Sequence variants of a nanobody designed against a RepL domain-containing protein

The target was the plasmid replication protein RepL domain-containing protein from Pasteurellaceae.

Target sequence: MKQVHYMAKRAKQKGRKEKGSFVGIPKTIVRSPQFRNLNGNETKVFLHLYSNYTGSNNGYLAISYNKAKDYGLSRQTLSSTLKSLEEKGWIEKSRQGGKGVLSLYAVTIEPINEVLKDGLPVHDLKPTATASHKWKFFQPQK

Starting nanobody, numbered sequentially along the chain: QVQLQESGGGLVQAGGSLRLSCAASGSDISSEKVGWYRQAPGKQREFVAISWSGGTSYAGSVKGRFTISRDNAKNTVYLQMNSLEPEDTAVYYCNVLINDVPYWGQGTQVTVSA

A model of the two together, with the target as the first chain:
Amino acid sequence: MKQVHYMAKRAKQKGRKEKGSFVGIPKTIVRSPQFRNLNGNETKVFLHLYSNYTGSNNGYLAISYNKAKDYGLSRQTLSSTLKSLEEKGWIEKSRQGGKGVLSLYAVTIEPINEVLKDGLPVHDLKPTATASHKWKFFQPQK
Amino acid sequence: QVQLQESGGGLVQAGGSLRLSCAASGSDISSEKVGWYRQAPGKQREFVAISWSGGTSYAGSVKGRFTISRDNAKNTVYLQMNSLEPEDTAVYYCNVLINDVPYWGQGTQVTVSA
Repeated sequence: MKQVHYMAKRAKQKGRKEKGSFVGIPKTIVRSPQFRNLNGNETKVFLHLYSNYTGSNNGYLAISYNKAKDYGLSRQTLSSTLKSLEEKGWIEKSRQGGKGVLSLYAVTIEPINEVLKDGLPVHDLKPTATASHKWKFFQPQK
Repeated sequence: QVQLQESGGGLVQAGGSLRLSCAASGSDISSEKVGWYRQAPGKQREFVAISWSGGTSYAGSVKGRFTISRDNAKNTVYLQMNSLEPEDTAVYYCNVLINDVPYWGQGTQVTVSA
């Protein structure tokens, strides 16, 4: 176990997202039946949302339809994919979008952060001390 | 082997309140993640609330009206439901994660009349 750079990056992924070009997901999550139950679109969308996590902005994550098109998703497919991720417990909607404003999300594998702009909360979820890991409640069918 | 028994459901008028209880036996759930889900006729089961050592989380549709709580001495979880609306009509299920395995109760019916 002498890959100090690799282990250090994994141990500091929360504090290094502002500088780094990667995100880390624990192997136990990736190997779970719940994660394997995600389809390709769900996996792409989840990873895009999580890639925007800085360590302090969970609840302020989004994916625009222009970005979704880069992944090959239509607006309808993006909408159903986000809904499915919520139902499976991987994300929570933190603010409902509309009129040119994106919906905001939190991932359930990190604590929900208080996020302020000009001293005002930007999302509607209560901050948490630890991740809920709500996805663990979902039992894949079949 | 844990067993969960929900109670406290019933018929209530809109604007009213109910308190659901989920009594656990066969295992101590005081330190476990616990939750409430609901399923209305013709709809998919949906998240209502969860409680764990690091916080609580609520569905947007119930935030500010519903409160999850615990009585560890009774090994029981509660869902206080205030300002009930007809859209809250559903079978309510509690669940608990023990060693990452979810256990579910059989549910209690809540019916909110206009």

All structures and mutational effects came from computation, and none was measured in the laboratory.

The first candidate combined T56E in the binder's CDR2 with D100E in CDR3. Thr56 had only grazed target Thr128, while Asp100 lay against target Lys136 in a salt bridge. The variant was predicted to be affinity-enhancing and replaced the starting design as the reference. Glu56 remained peripheral, Glu100 kept the salt bridge, and binder Lys33, Tyr37 and Trp52 gained packing with target Ser132, Phe138 and Thr130, respectively. A closer overall fit may have helped, but neither mutation could be credited alone.

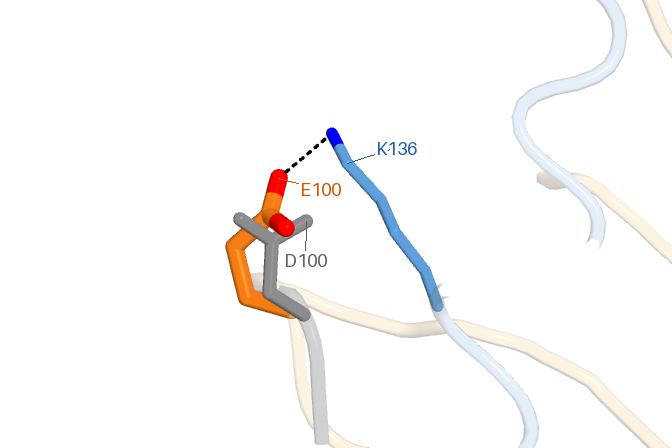
D100E beside target Lys136, with the old side chain in gray, the new one in orange and the target in blue. The close-ups each come from a single predicted structure, whose polar contacts are dashed; the discussion ignores those that don't recur across predictions.

N95P replaced a CDR3 asparagine that rested on target Phe137. Predicted binding rose relative to the reference, and the mutation was carried forward. Pro95 stayed on Phe137, which gained binder Tyr37 as a partner and lost binder Leu97. Binder Lys33 added a hydrogen bond to the backbone of target Ser132, and binder Gln44 reached target Glu87. The nonpolar proline ring probably suited an aromatic neighbor better than the amide had.

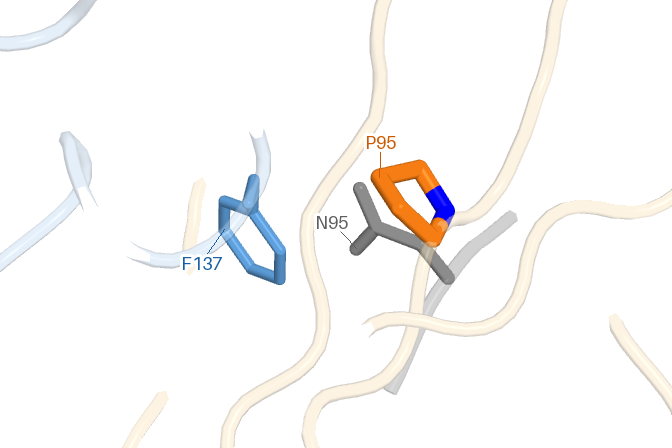
N95P with target Phe137.

G55P and P102K altered a CDR2 glycine at the edge of target Thr128 and a CDR3 proline lying against target Phe137 and Gln139. The pair amounted to a large downgrade in predicted binding and was discarded. The complex could not be modelled reliably, so no contacts explained the result. Proline may have strained CDR2, or lysine may have been unwelcome near target Lys136.

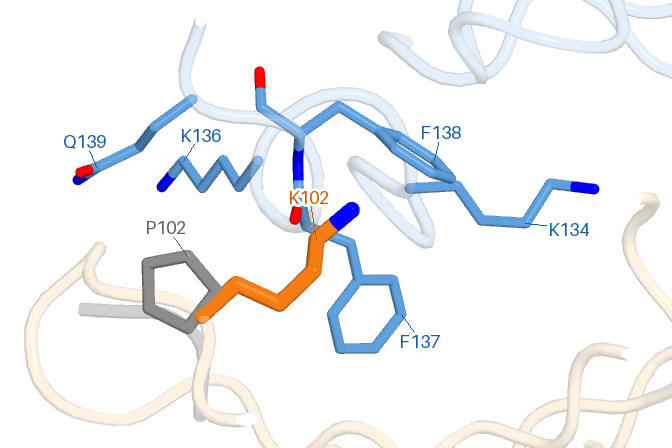
P102K superimposed on the reference pose, with target Lys134, Lys136, Phe137, Phe138 and Gln139.

E100L put leucine in place of the glutamate paired with target Lys136. This form of the binder was predicted to grip the target far less tightly, and Glu100 was retained. Leu100 made only glancing contact with target Lys136 and Gln139. The loss of both salt bridge and packing suggested that this position needed an acidic side chain.

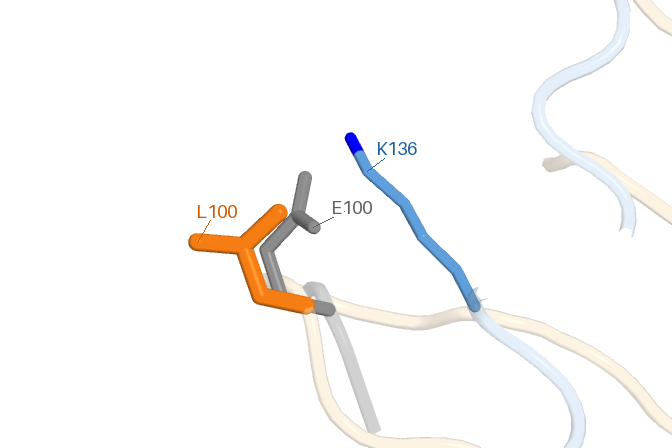
E100L with target Lys136.

K33P was tested with P102N. Lys33 in CDR1 had contacted target Ser132 and Phe137, hydrogen bonding to the serine's backbone, and Pro102 had touched target Phe137 and Gln139. With both mutations, the modelled binder appeared to bind about as tightly, and the reference stood. Pro33 kept only target Phe137, while Asn102 touched that ring and hydrogen bonded to the backbone of target Lys136. Gains and losses across the interface may have cancelled.

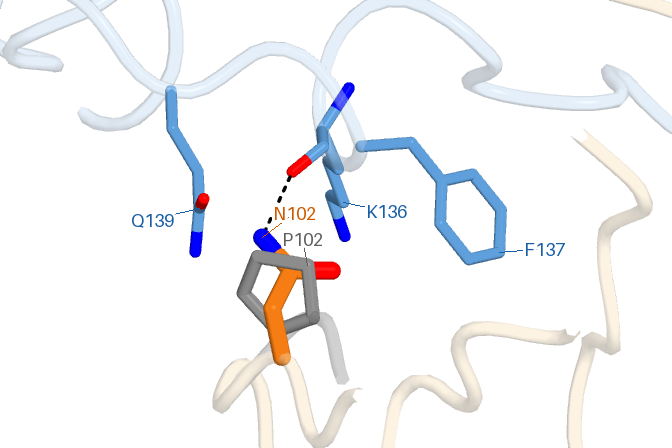
P102N with target Lys136, Phe137 and Gln139.

V96P and L97S changed adjacent CDR3 residues, of which Val96 had skirted target Phe137 and Leu97 had leaned on target Lys136. Predicted binding went down sharply, and neither was kept. No dependable binding arrangement emerged. Backbone distortion by proline and removal of the leucine's nonpolar surface were both plausible causes.

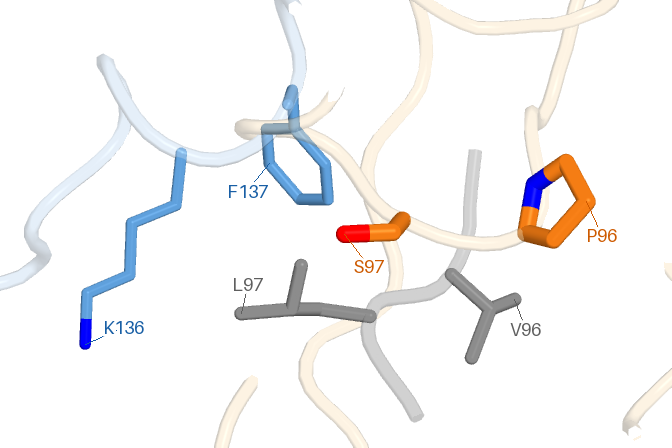
V96P and L97S superimposed on the reference pose, with target Lys136 and Phe137.

The next candidate carried G54F and L97D. Gly54 in CDR2 had shared a backbone hydrogen bond with target Ala129, and Leu97 had lain along target Lys136. The variant was classed as strongly affinity-lowering in the prediction and was set aside. Phe54 met target Thr130 but lacked the backbone bond, and binder Ser57 lost its hydrogen bond to target Glu92. Asp97 touched target Lys136 and Phe137 without forming a salt bridge. A displaced CDR2 or an unpaired charge beside the ring could have been responsible.

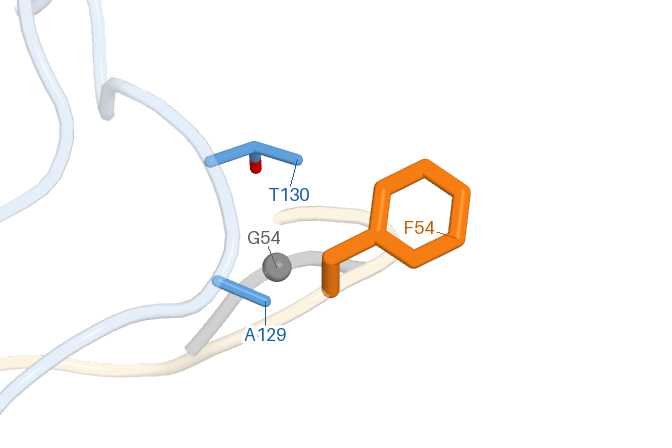
G54F with target Ala129 and Thr130.

I50L exchanged a CDR2 isoleucine, in contact with target Lys134 and Phe137, for its isomer. Computed binding was essentially flat against the reference, which kept Ile50. Leu50 had the same partners, although some contacts shifted elsewhere, so the site seemed to accept either branching pattern.

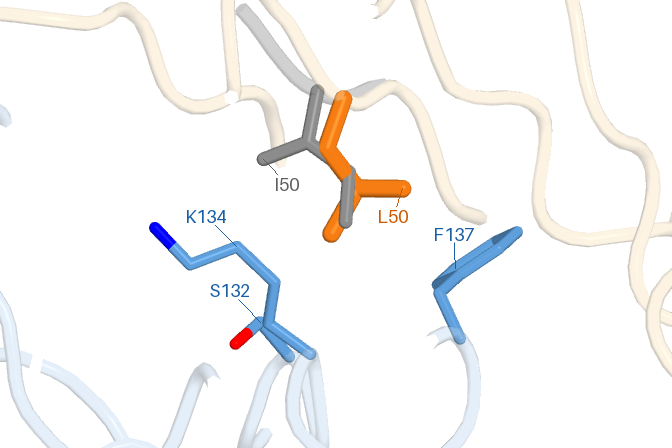
I50L with target Ser132, Lys134 and Phe137.

G35I in CDR1 and V101Q in CDR3 replaced residues that had only brushed target Phe137 and Gln139, respectively. Together they represented a major downgrade to predicted binding and were not adopted. Ile35 pressed against target Lys134 and Phe137, whereas Gln101 found no lasting partner. Binder Lys33 lost its hydrogen bond to target Ser132, and binder Pro102 came off target Phe137. Added bulk at position 35 may have crowded its neighbors, though its effect was not isolated.

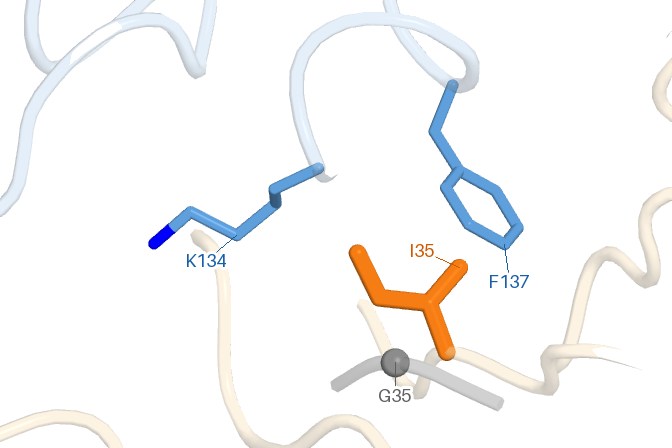
G35I with target Lys134 and Phe137.

K33P was then paired with E100D, a return to the starting aspartate. Lys33 had engaged target Ser132 and Phe137, and Glu100 had formed the salt bridge to target Lys136. This form was predicted to hold the target more tightly and became the reference. Pro33 gave up target Ser132 but stayed on target Phe137, binder Leu97 returned to that ring, and Asp100 preserved the salt bridge. Nonpolar packing around the ring may have outweighed the contacts lost. Because K33P had been neutral alongside P102N, the gain could be assigned only to the pair.

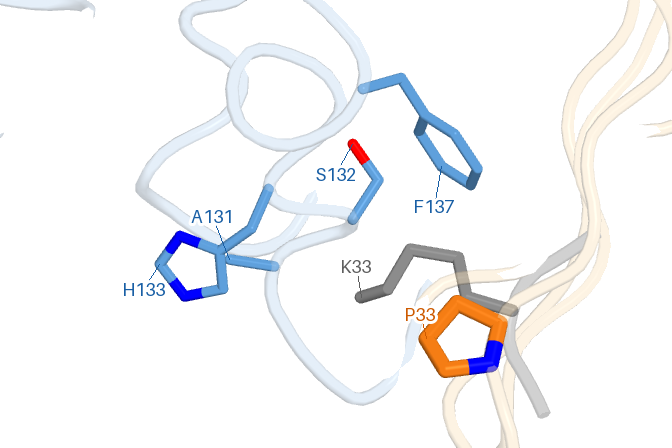
K33P with target Ala131, Ser132, His133 and Phe137.

G35P placed proline at the CDR1 glycine on the fringe of target Phe137. With it, the modelled binder appeared to bind far more weakly, and glycine was retained. Pro35 rested on the ring and no other contact changed, so the contacts did not explain the drop. Taken with the G35I candidate, it suggested a need for glycine's small size or backbone freedom.

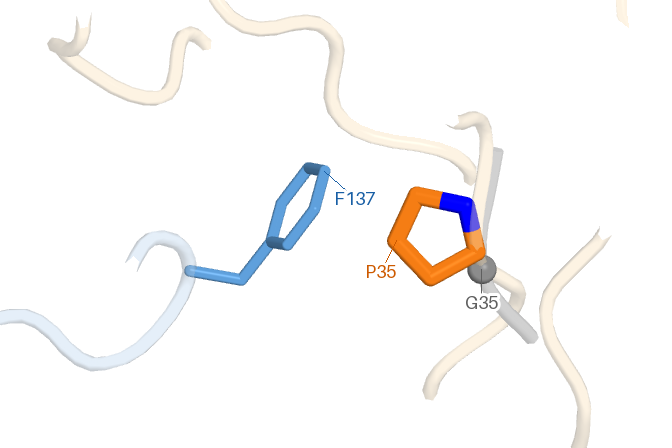
G35P with target Phe137.

G54Q and D100R changed the glycine bonded to the backbone of target Ala129 and the aspartate paired with target Lys136. Expected binding fell steeply, and the reference was unchanged. The binder could not be placed with confidence. Arginine would have set a positive charge against the lysine, a likely penalty given E100L, but losing Gly54 may also have contributed.

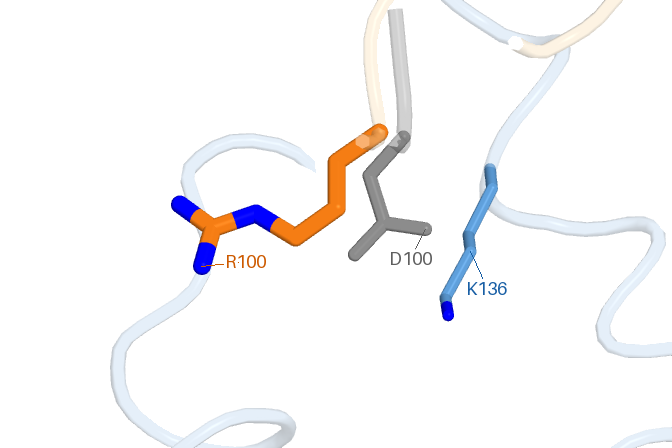
D100R superimposed on the reference pose, with target Lys136.

L97R introduced arginine where the binder's leucine had spanned target Lys136 and Phe137. The variant was predicted to be strongly affinity-lowering and was rejected. It gave no trustworthy model of the complex. A long cationic side chain was presumably a poor substitute for nonpolar packing next to a lysine.

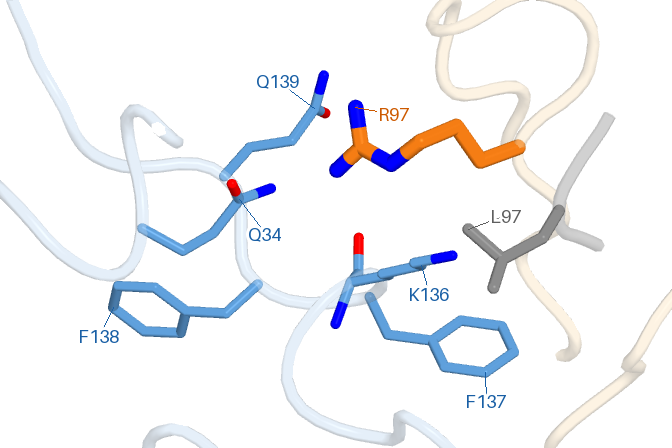
L97R superimposed on the reference pose, with target Gln34, Lys136, Phe137, Phe138 and Gln139.

P102H replaced the CDR3 proline that sat against target Phe137 and Gln139. Predicted binding was down relative to the reference, so proline stayed. His102 kept both partners and added a hydrogen bond to the backbone of target Lys136, while binder Trp104 reached target Gln139. These gains did not account for the decline, which might have reflected a less rigid loop.

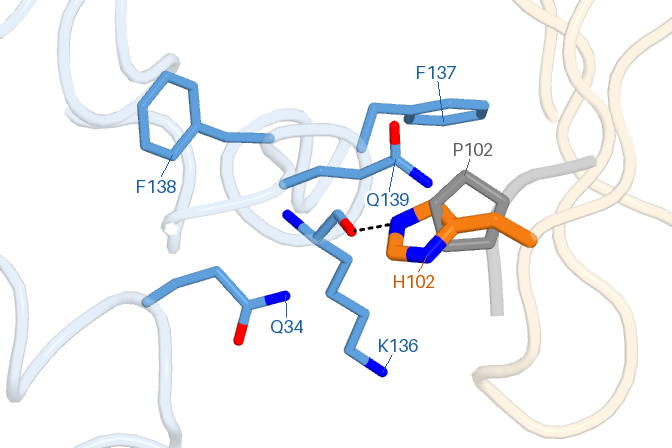
P102H with target Gln34, Lys136, Phe137, Phe138 and Gln139.

E56Q removed the charge from a CDR2 residue in marginal contact with target Thr128. It was a neutral mutation for predicted binding, and Glu56 remained in the reference. Gln56 was equally peripheral, suggesting that the negative charge mattered little here.

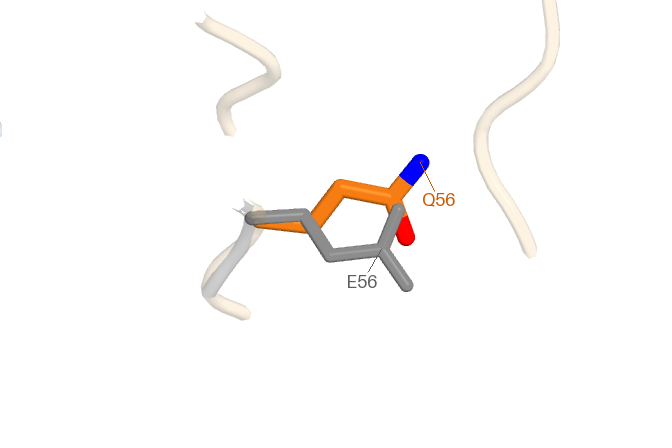
E56Q, with no target residue near enough to be drawn.

P33L was combined with L97R. Both original residues had touched target Phe137, and Leu97 had also contacted target Lys136. The resulting form was predicted to grip the target much less tightly and was dropped. Its position on the target was uncertain. Since L97R alone had produced a large loss, little could be learned about Leu33.

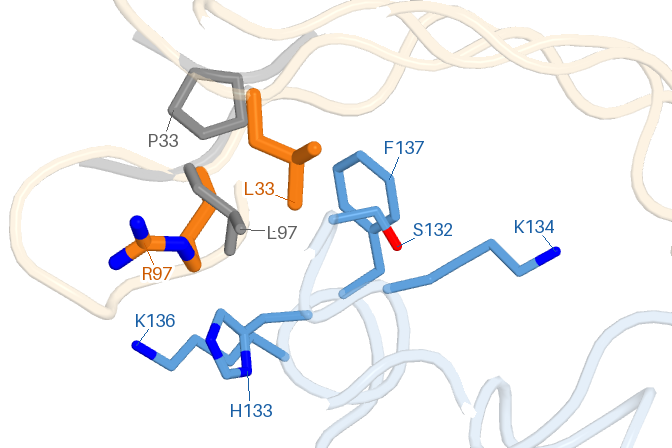
P33L and L97R superimposed on the reference pose, with target Ser132, His133, Lys134, Lys136 and Phe137.

W52Y was tested with P102N. Trp52 in CDR2 had covered target Thr128, Thr130, Ala131 and Ser132, hydrogen bonding to Thr130 and the Ala131 backbone, while Pro102 had adjoined target Phe137 and Gln139. Predicted binding went down markedly, and neither mutation was kept. Tyr52 hydrogen bonded to target Thr128 but lost the original bonds and the packing against target Thr130. Asn102 retained its partners and bonded to the backbone of target Lys136 and Phe137. The smaller ring's poorer fit was a plausible cause, as P102N had appeared in a neutral candidate, but neither mutation was tested alone.

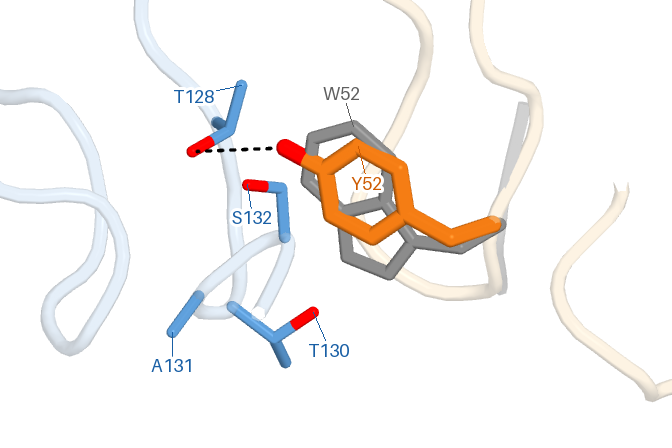
W52Y with target Thr128, Thr130, Ala131 and Ser132.

The best design overall differed from the start by K33P, T56E and N95P. It was predicted to bind far better than the starting nanobody, through a confidently modelled interface.

Final sequence: QVQLQESGGGLVQAGGSLRLSCAASGSDISSEPVGWYRQAPGKQREFVAISWSGGESYAGSVKGRFTISRDNAKNTVYLQMNSLEPEDTAVYYCPVLINDVPYWGQGTQVTVSA

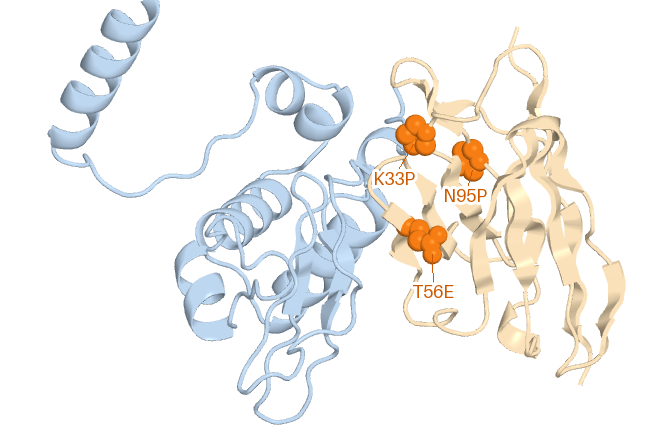
The final complex, with the target in pale blue, the binder in pale orange and side chains that differ from the start as orange spheres.

The predictions favored a largely nonpolar surround for target Phe137, formed by binder Pro33, Tyr37, Ile50, Pro95, Leu97 and Pro102, with leucine tolerated at position 50. At target Lys136 they favored binder Leu97 alongside and an aspartate or glutamate at position 100 to pair with the charge. The target loop from Thr128 to Ser132 was best matched by the broad, hydrogen-bonding ring of binder Trp52 and the backbone of binder Gly54. Binder Phe47, Ser57 and Lys63 contacted target Lys134, Glu92 and Asp124, respectively, but were never varied, and position 56 accepted glutamate or glutamine. The predictions disfavored arginine at binder position 97, loss of the acid at 100, proline at 35 and histidine at 102. On evidence from paired mutations only, they also argued against replacing Trp52, Gly54, Gly55 or Val96, adding isoleucine at 35, or placing a small polar or acidic residue at 97.